Scientist: The target is a TPM domain-containing protein from Verrucomicrobiota: MVVRRQRVQWIQWWWRVQRRRRSKRQLVTKMRTHHFLRRLDHNRVTQAIKKAEGKSSGQIRVFIQRGKFEDDALPRAGRRFLQLGMQKTRDRNAVLIFVAPRAHKYAVVGDVGVHEKCGEEFWKKLVHDMRAHFKNQDFNRAIVLAISEVGKLLAAHFPRTGDTINELPDEIAQG

The starting minibinder is: MKTVSWRLRPVKHEGEDLLLLMVKIEEDGMMISFAFMYPNPPEKSEETKEKARKSGEKLAELFSEL

Here is the predicted structure of the unmutated complex.
């Protein structure tokens, strides 16, 4: 389908744009990031996003943070959420899945619309289900699980209508 | 050992006032975190903080049960 080819090209374009914007001091980490990207199952992640978004007006994005860091992942994830424009959805219903595999840190950032509809029990269940995969270092399954569970939640509370539009890129981003 | 904590952080982005509720669970060297982004207009800031505080306390309670 033409749409699928366009989205694959957009992911590759986005990846190239992020590399061009990096300072030369980051050239050394380029090789490590390239190895990580080969281990990430991009097709499974992209298909999970498309399946989840096909049934709801909510939007899900994955951001992969390169390198190691000691500080808290949450302020970083919050900044990326804002830099991606994810707060700009009509229903405040975007979710960012932030992954920093080399730092062993993972974050989910939900806009207020999601949290007000799903409540605290959903996040407890999500953490429960994700912990098993993280403990086994199966980050691909953990990411796909998070996308699938958030997608089911969004479909229940923000069902897609005839006037629903894609307000954000549905691609994997990286920094 | 499992550690659960939460906090609030005011954030300003492109002129918009926001409040970030942060909740984290750390176990065996692994950190899983959740953040919730609230609009935080100055005239409603105390109301927004109270709502976020209540949610943070509830989430920390629930995560501690895991």
């Amino acid at each position: 389908m033409v749409v699928r080819r366009q989205r694959v090209q957009w992911i590759q374009w986005w990846w190239r744009v992020q590399r061009r914007r990096r300072s030369k001091r980051q050239l050394v980490t380029k090789m490590r990031t390239h190895h990580f990207l080969r281990r990430l199952d991009h097709n499974r992640v992209t298909q999970a996003i498309k399946k989840a978004e096909g049934k709801s007006s909510g939007q899900i994005r994955v951001f992969i943070q390169r390198g190691k860091f000691e500080d808290d992942a949450l302020p970083r994830a919050g900044r990326r959420f804002l830099q991606l424009g994810m707060q700009k959805t009509r229903d405040r219903n975007a979710v960012l899945i932030f992954v920093a595999p080399r730092a062993h840190k993972y974050a989910v950032v939900g806009d207020v619309g999601v949290h007000e509809k799903c409540g605290e029990e959903f996040w407890k269940k999500l953490v429960h289900d994700m912990r098993a995969h993280f403990k086994n270092q199966d980050f691909n399954r953990a990411i796909v699980l998070a996308i699938s569970e958030v997608g089911k939640l969004l479909a229940a509370h923000f069902p897609r209508t005839g006037d629903t539009i894609n307000e954000l890129p549905d691609e994997i981003a990286q920094g | 050992m499992k550690t659960v904590s939460w906090r609030l952080r005011p954030v300003k982005h492109e002129g918009e006032d926001l409040l970030l509720l942060m909740v984290k669970i750390e176990e065996d060297g692994m950190m899983i975190s959740f953040a919730f982004m609230y609009p935080n207009p100055p005239e409603k800031s105390e109301e927004t903080k109270e709502k976020a505080r209540k949610s943070g306390e509830k989430l920390a309670e629930l995560f501690s049960e895991l």

Every structure and binding outcome here is computed, not measured.

Binder Lys58 touches target Glu120, and binder Glu65 forms a salt bridge with target Lys124. Would dropping Lys58→Glu/Glu65→Tyr from the panel mean missing a better binder?

Colleague: No, drop it; predicted binding declines. Tyr65 finds no lasting partner, and Glu58 sits near target Glu120, so a lost bridge and charge repulsion may both contribute.

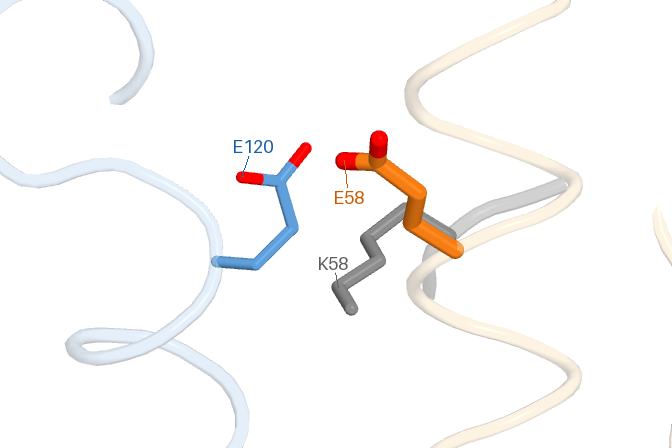
Lys58→Glu, old side chain gray and new orange, beside target Glu120 in blue. Only one of the repeated predictions is pictured each time, with dashes for its possible hydrogen bonds; the description keeps to bonds found in a majority of the models.

Scientist: Binder Lys24 bridges to target Asp72, and binder Met30 touches target His104, Tyr106 and Phe134. Is Lys24→Leu/Met30→His beneficial, detrimental or neutral?

Colleague: Neutral, as modelled. Leu24 meets target Leu74, perhaps offsetting the lost bridge, while His30 keeps only target His104.

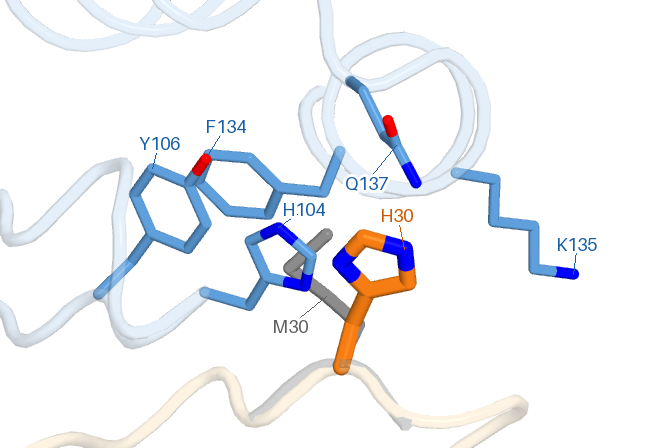
Met30→His with target His104, Tyr106 and Phe134.

Scientist: Binder Ser33 pairs with a target strand and touches its Ala107, plus target Leu74. Binder Leu62 lies against target Glu120, Glu121 and Lys124. Ser33→Trp/Leu62→Tyr would impair recognition. True?

Colleague: True, in the prediction. Trp33 additionally reaches target Asp72, Ala73 and Lys105, but Tyr62 retains only target Lys124. Binder Lys24 loses its salt bridge, possibly crowded by the tryptophan.

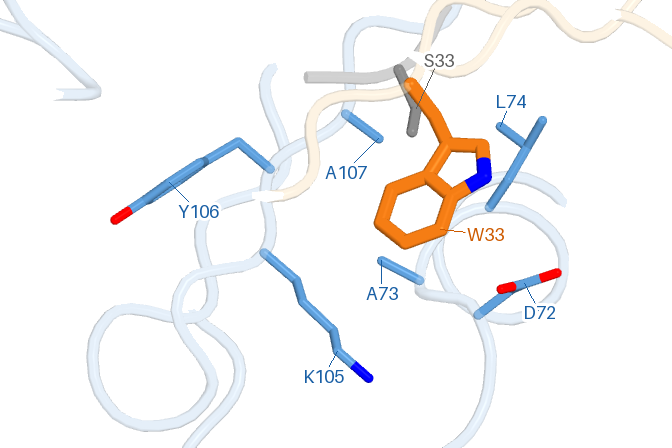
Ser33→Trp with target Asp72, Leu74, Lys105 and Ala107.

Scientist: Binder Met22 covers target Leu74 and Pro75; binder Phe63 covers target Trp123, Lys124 and Val127. Is Met22→Phe/Phe63→Tyr an upgrade or a downgrade?

Colleague: Neither; a predicted sideways move. Phe22 keeps both partners, while Tyr63 keeps only target Val127. New packing elsewhere may compensate.

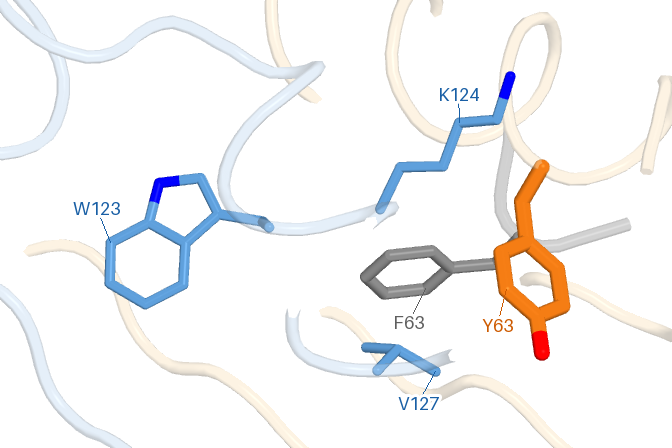
Phe63→Tyr with target Trp123, Lys124 and Val127.

Scientist: Binder His13 touches target Leu82 and hydrogen-bonds to its backbone; binder Leu62 rests on the target's Glu120 helix. Would skipping His13→Ser/Leu62→Gln cost me a better binder?

Colleague: No, binding is expected to weaken. Ser13 keeps the packing but loses that hydrogen bond, which may outweigh Gln62's new one to target Glu121.

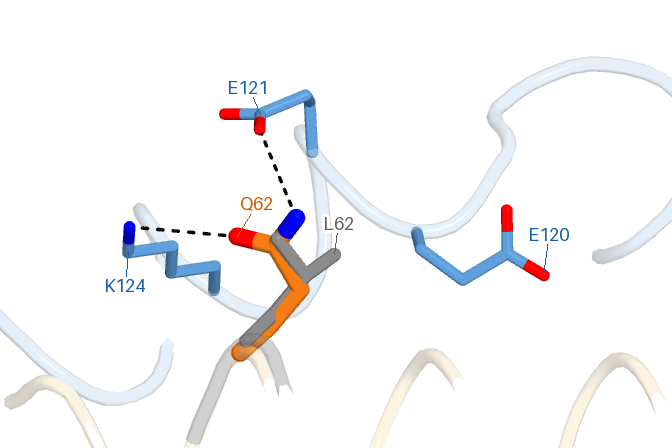
Leu62→Gln with target Glu120, Glu121 and Lys124.

Scientist: Binder Met37 nestles against target Phe81 and Leu82, and binder Leu62 against that same helix. Which label fits Met37→Val/Leu62→His: beneficial, detrimental or neutral?

Colleague: Detrimental, by prediction. Val37 preserves the backbone pairing but no longer reaches target Leu82, and His62 touches only target Lys124. Thinner packing is the likely cause.

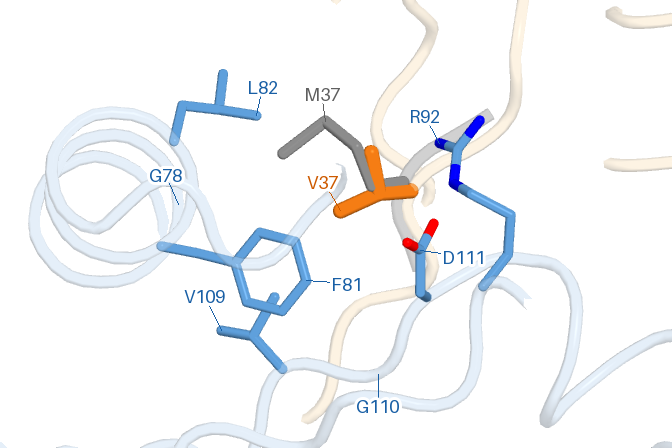
Met37→Val with target Phe81 and Leu82.

Scientist: On the binder's second strand, Glu16 bridges to target Arg92 and Leu18 touches target Leu82. Glu16→Thr/Leu18→Tyr would impair recognition. True?

Colleague: Not true; predicted recognition improves, and this becomes the parent sequence. Thr16 has no stable contact, but Tyr18 spans target Leu82 and Gln87, and binder His13 and Leu20 gain target Gln83 and Gly78, respectively. Broader packing may outweigh the lost bridge.

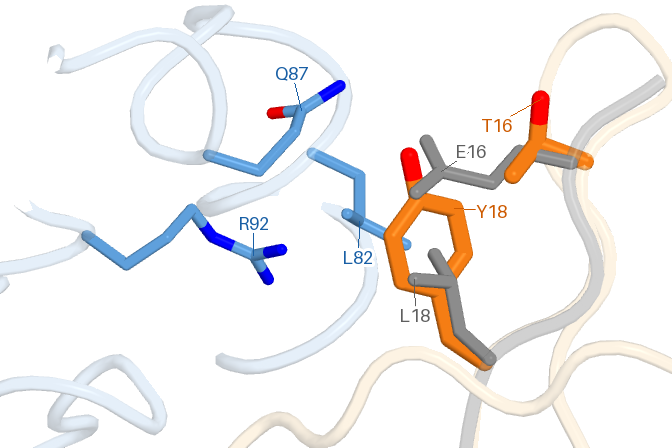
Glu16→Thr/Leu18→Tyr with target Leu82, Gln87 and Arg92.

Scientist: Binder Tyr18 now covers target Leu82 and Gln87, and binder Met30 meets target Phe134 and Lys135. Is Tyr18→Ser/Met30→Glu an upgrade or a downgrade?

Colleague: Neither, as computed. Ser18 only grazes target Leu82, and Glu30 keeps target Lys135. Binder Val11 now contacts that leucine, perhaps standing in for the ring.

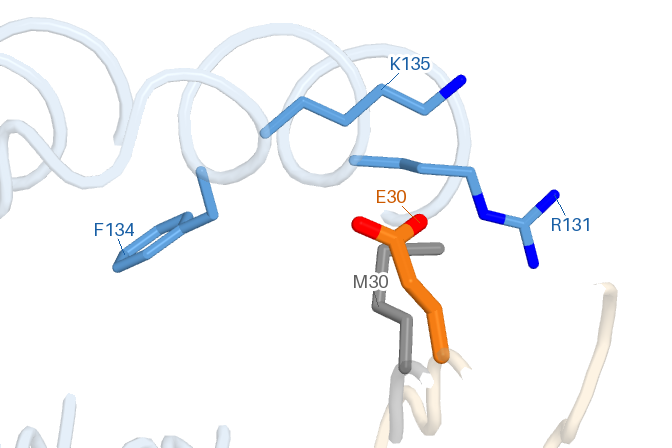
Met30→Glu with target Arg131, Phe134 and Lys135.

Scientist: Binder Phe36, on the third strand, touches target His115 and Trp123; binder Met30 still meets target Phe134 and Lys135. If I drop Met30→Lys/Phe36→Ile, do I miss a better binder?

Colleague: Yes, keep it; it is predicted to bind better and becomes the parent sequence. Lys30 merely brushes target Lys135, Ile36 keeps both partners, and binder Tyr18 gains a hydrogen bond to target Gln87. Beta-branched isoleucine may suit the strand, though neither mutation is tested alone.

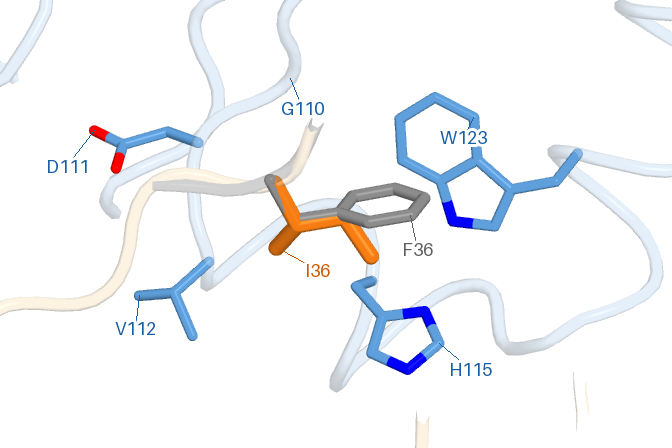
Phe36→Ile with target His115 and Trp123.

Scientist: Binder Met22 sits on target Leu74 and Pro75, and binder Ile36 on target His115 and Trp123. Is Met22→Arg/Ile36→Leu beneficial, detrimental or neutral?

Colleague: Strongly detrimental, in the model. Arg22 bridges to target Asp72 but leaves Pro75, while Leu36 adds target Gly110. Charge on a hydrophobic patch, lost beta-branching, or both could be responsible.

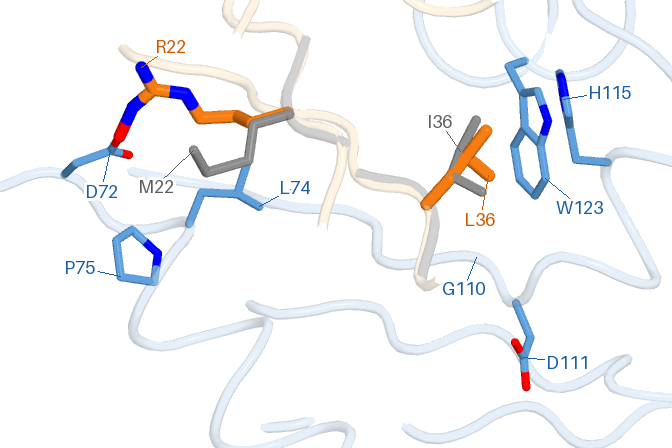
Met22→Arg/Ile36→Leu with target Asp72, Pro75, Gly110 and Trp123.

Scientist: Binder Lys24 bridges to target Asp72 and touches Leu74; binder Leu62 now only skims target Glu120 and Lys124. Lys24→Asn/Leu62→Asp would impair recognition. True?

Colleague: Not true; modelled recognition stays steady. Asn24 hydrogen-bonds to target Asp72, plausibly replacing the bridge, and Asp62 lies against the oppositely charged target Lys124.

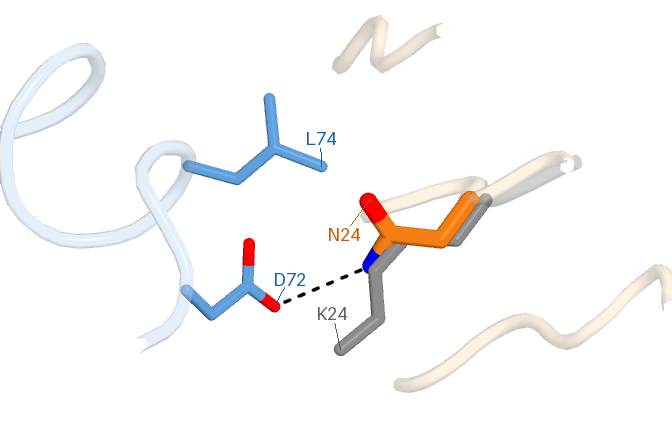
Lys24→Asn with target Asp72 and Leu74.

Scientist: Binder Tyr18 engages target Leu82 and Gln87, and binder Tyr38 touches target Val112. Tyr18→Gln/Tyr38→His: upgrade or downgrade?

Colleague: A sideways move, by prediction. Gln18 keeps target Leu82 and hydrogen-bonds to target Arg92, while His38 retains its partner. One polar contact seems to replace another.

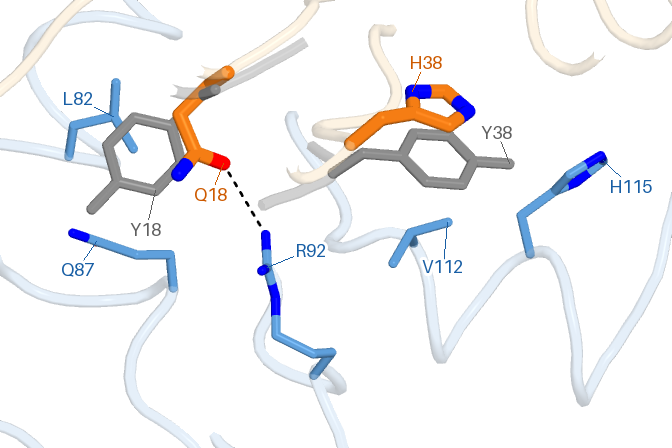
Tyr18→Gln/Tyr38→His with target Leu82, Gln87, Arg92 and Val112.

Scientist: Binder Glu27 and Lys51 form salt bridges with target Arg131 and Glu116, respectively. Would omitting Glu27→Asn/Lys51→Leu mean missing a better binder?

Colleague: No, expected binding is about the same. Asn27 holds no contact and Leu51 hardly reaches target Glu116. Both bridges appear dispensable, perhaps because water competes for the charges.

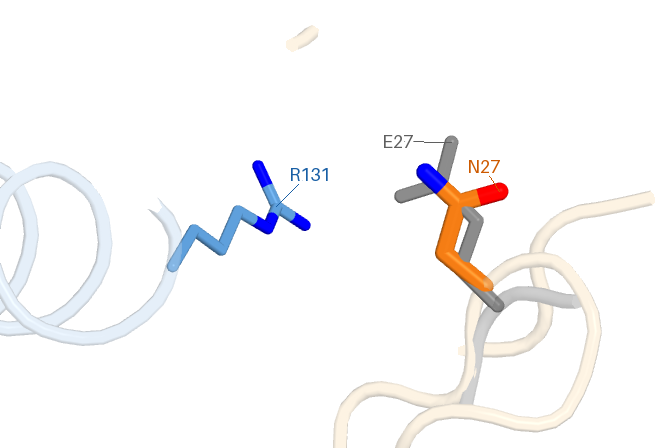
Glu27→Asn with target Arg131.

Scientist: Binder Ile32 contacts target Val127, Met130 and Arg131; binder Met37 contacts target Gly78, Phe81 and Leu82. Choose for Ile32→Tyr/Met37→Leu: beneficial, detrimental or neutral.

Colleague: Neutral, as predicted. Tyr32 gives up target Val127 and Leu37 gives up target Gly78, but the remaining packing and backbone pairing apparently suffice.

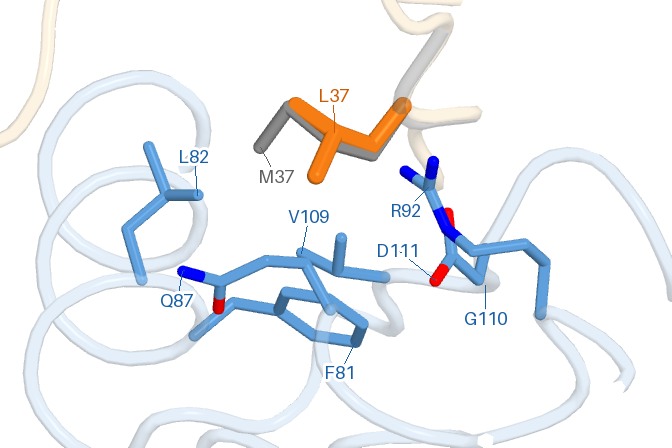
Met37→Leu with target Phe81 and Leu82.

Scientist: Binder Tyr18 holds target Leu82 and Gln87, and binder Ile36 holds target His115 and Trp123. Restoring the starting residues, Tyr18→Leu/Ile36→Phe, would impair recognition. True?

Colleague: True; predicted recognition falls sharply. Leu18 loses target Gln87, and Phe36 adds target Gly110. Since variants with serine or glutamine at binder position 18 hold steady, I suspect position 36, though the pairing leaves doubt.

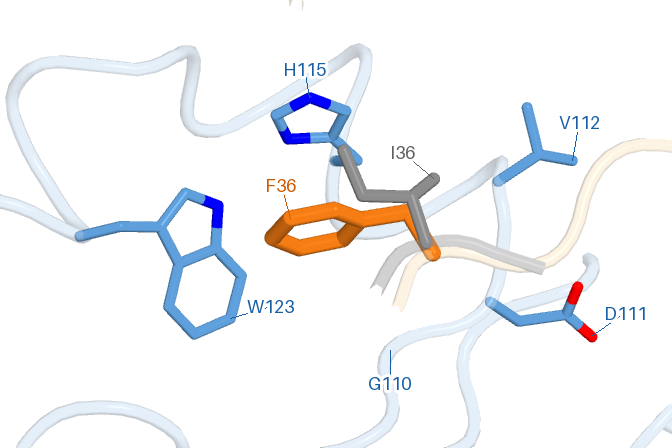
Ile36→Phe with target Gly110, His115 and Trp123.

Scientist: Binder Val23 scarcely reaches target Leu74, while Phe63, on the binder's helix, presses against target Trp123, Lys124 and Val127. Is Val23→Arg/Phe63→His an upgrade or a downgrade?

Colleague: A large predicted downgrade. Arg23 stays marginal, His63 retains only target Lys124, and binder Ile25 loses target Val127. The hydrophobic cluster probably loosens, though arginine might also disturb the binder's fold.

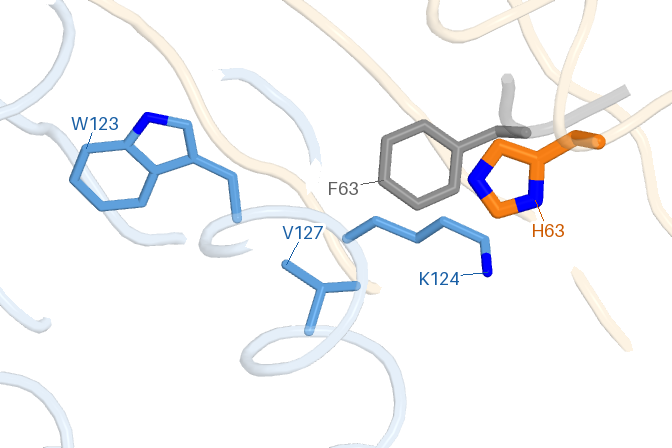
Phe63→His with target Trp123, Lys124 and Val127.

Scientist: Which variant ranks best overall?

Colleague: The one carrying Glu16→Thr/Leu18→Tyr/Met30→Lys/Phe36→Ile, predicted to bind far better than the start, with a confidently modelled interface: MKTVSWRLRPVKHEGTDYLLLMVKIEEDGKMISFAIMYPNPPEKSEETKEKARKSGEKLAELFSEL

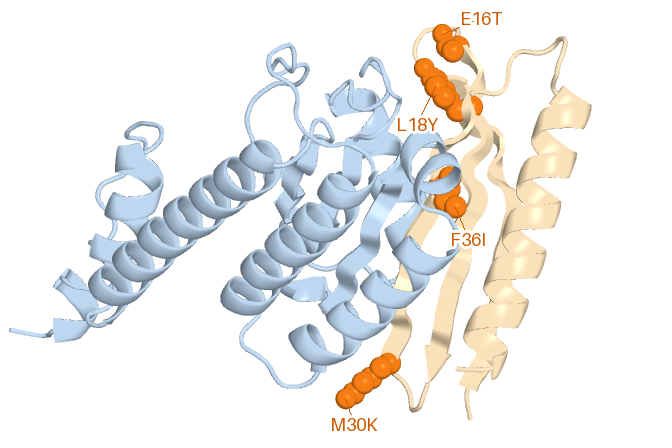
The final complex, target pale blue and binder pale orange, with mutated side chains as orange spheres.

Scientist: What does this target want from a binder?

Colleague: The predictions favor a binder strand whose Ser33, Ala35 and Met37 pair through the backbone with target Val108, Gly110 and Val112. Around it they favor hydrophobic side chains: binder Phe34, Ile36, Leu59 and Phe63 against target Trp123, methionine or leucine at 37 reaching target Phe81 and Leu82, and methionine or phenylalanine at 22 over target Leu74 and Pro75. Tyrosine fits binder position 18, though smaller polar residues are tolerated. Position 30 is permissive, and the salt bridges from 24, 27 and 51 look replaceable.

Because the mutations come in pairs, the cautions are inferences. In the binder, avoid leucine or phenylalanine at 36, arginine at 22 or 23, histidine at 63, tryptophan at 33, short side chains at 13 or 37, and an acid at 58 facing target Glu120.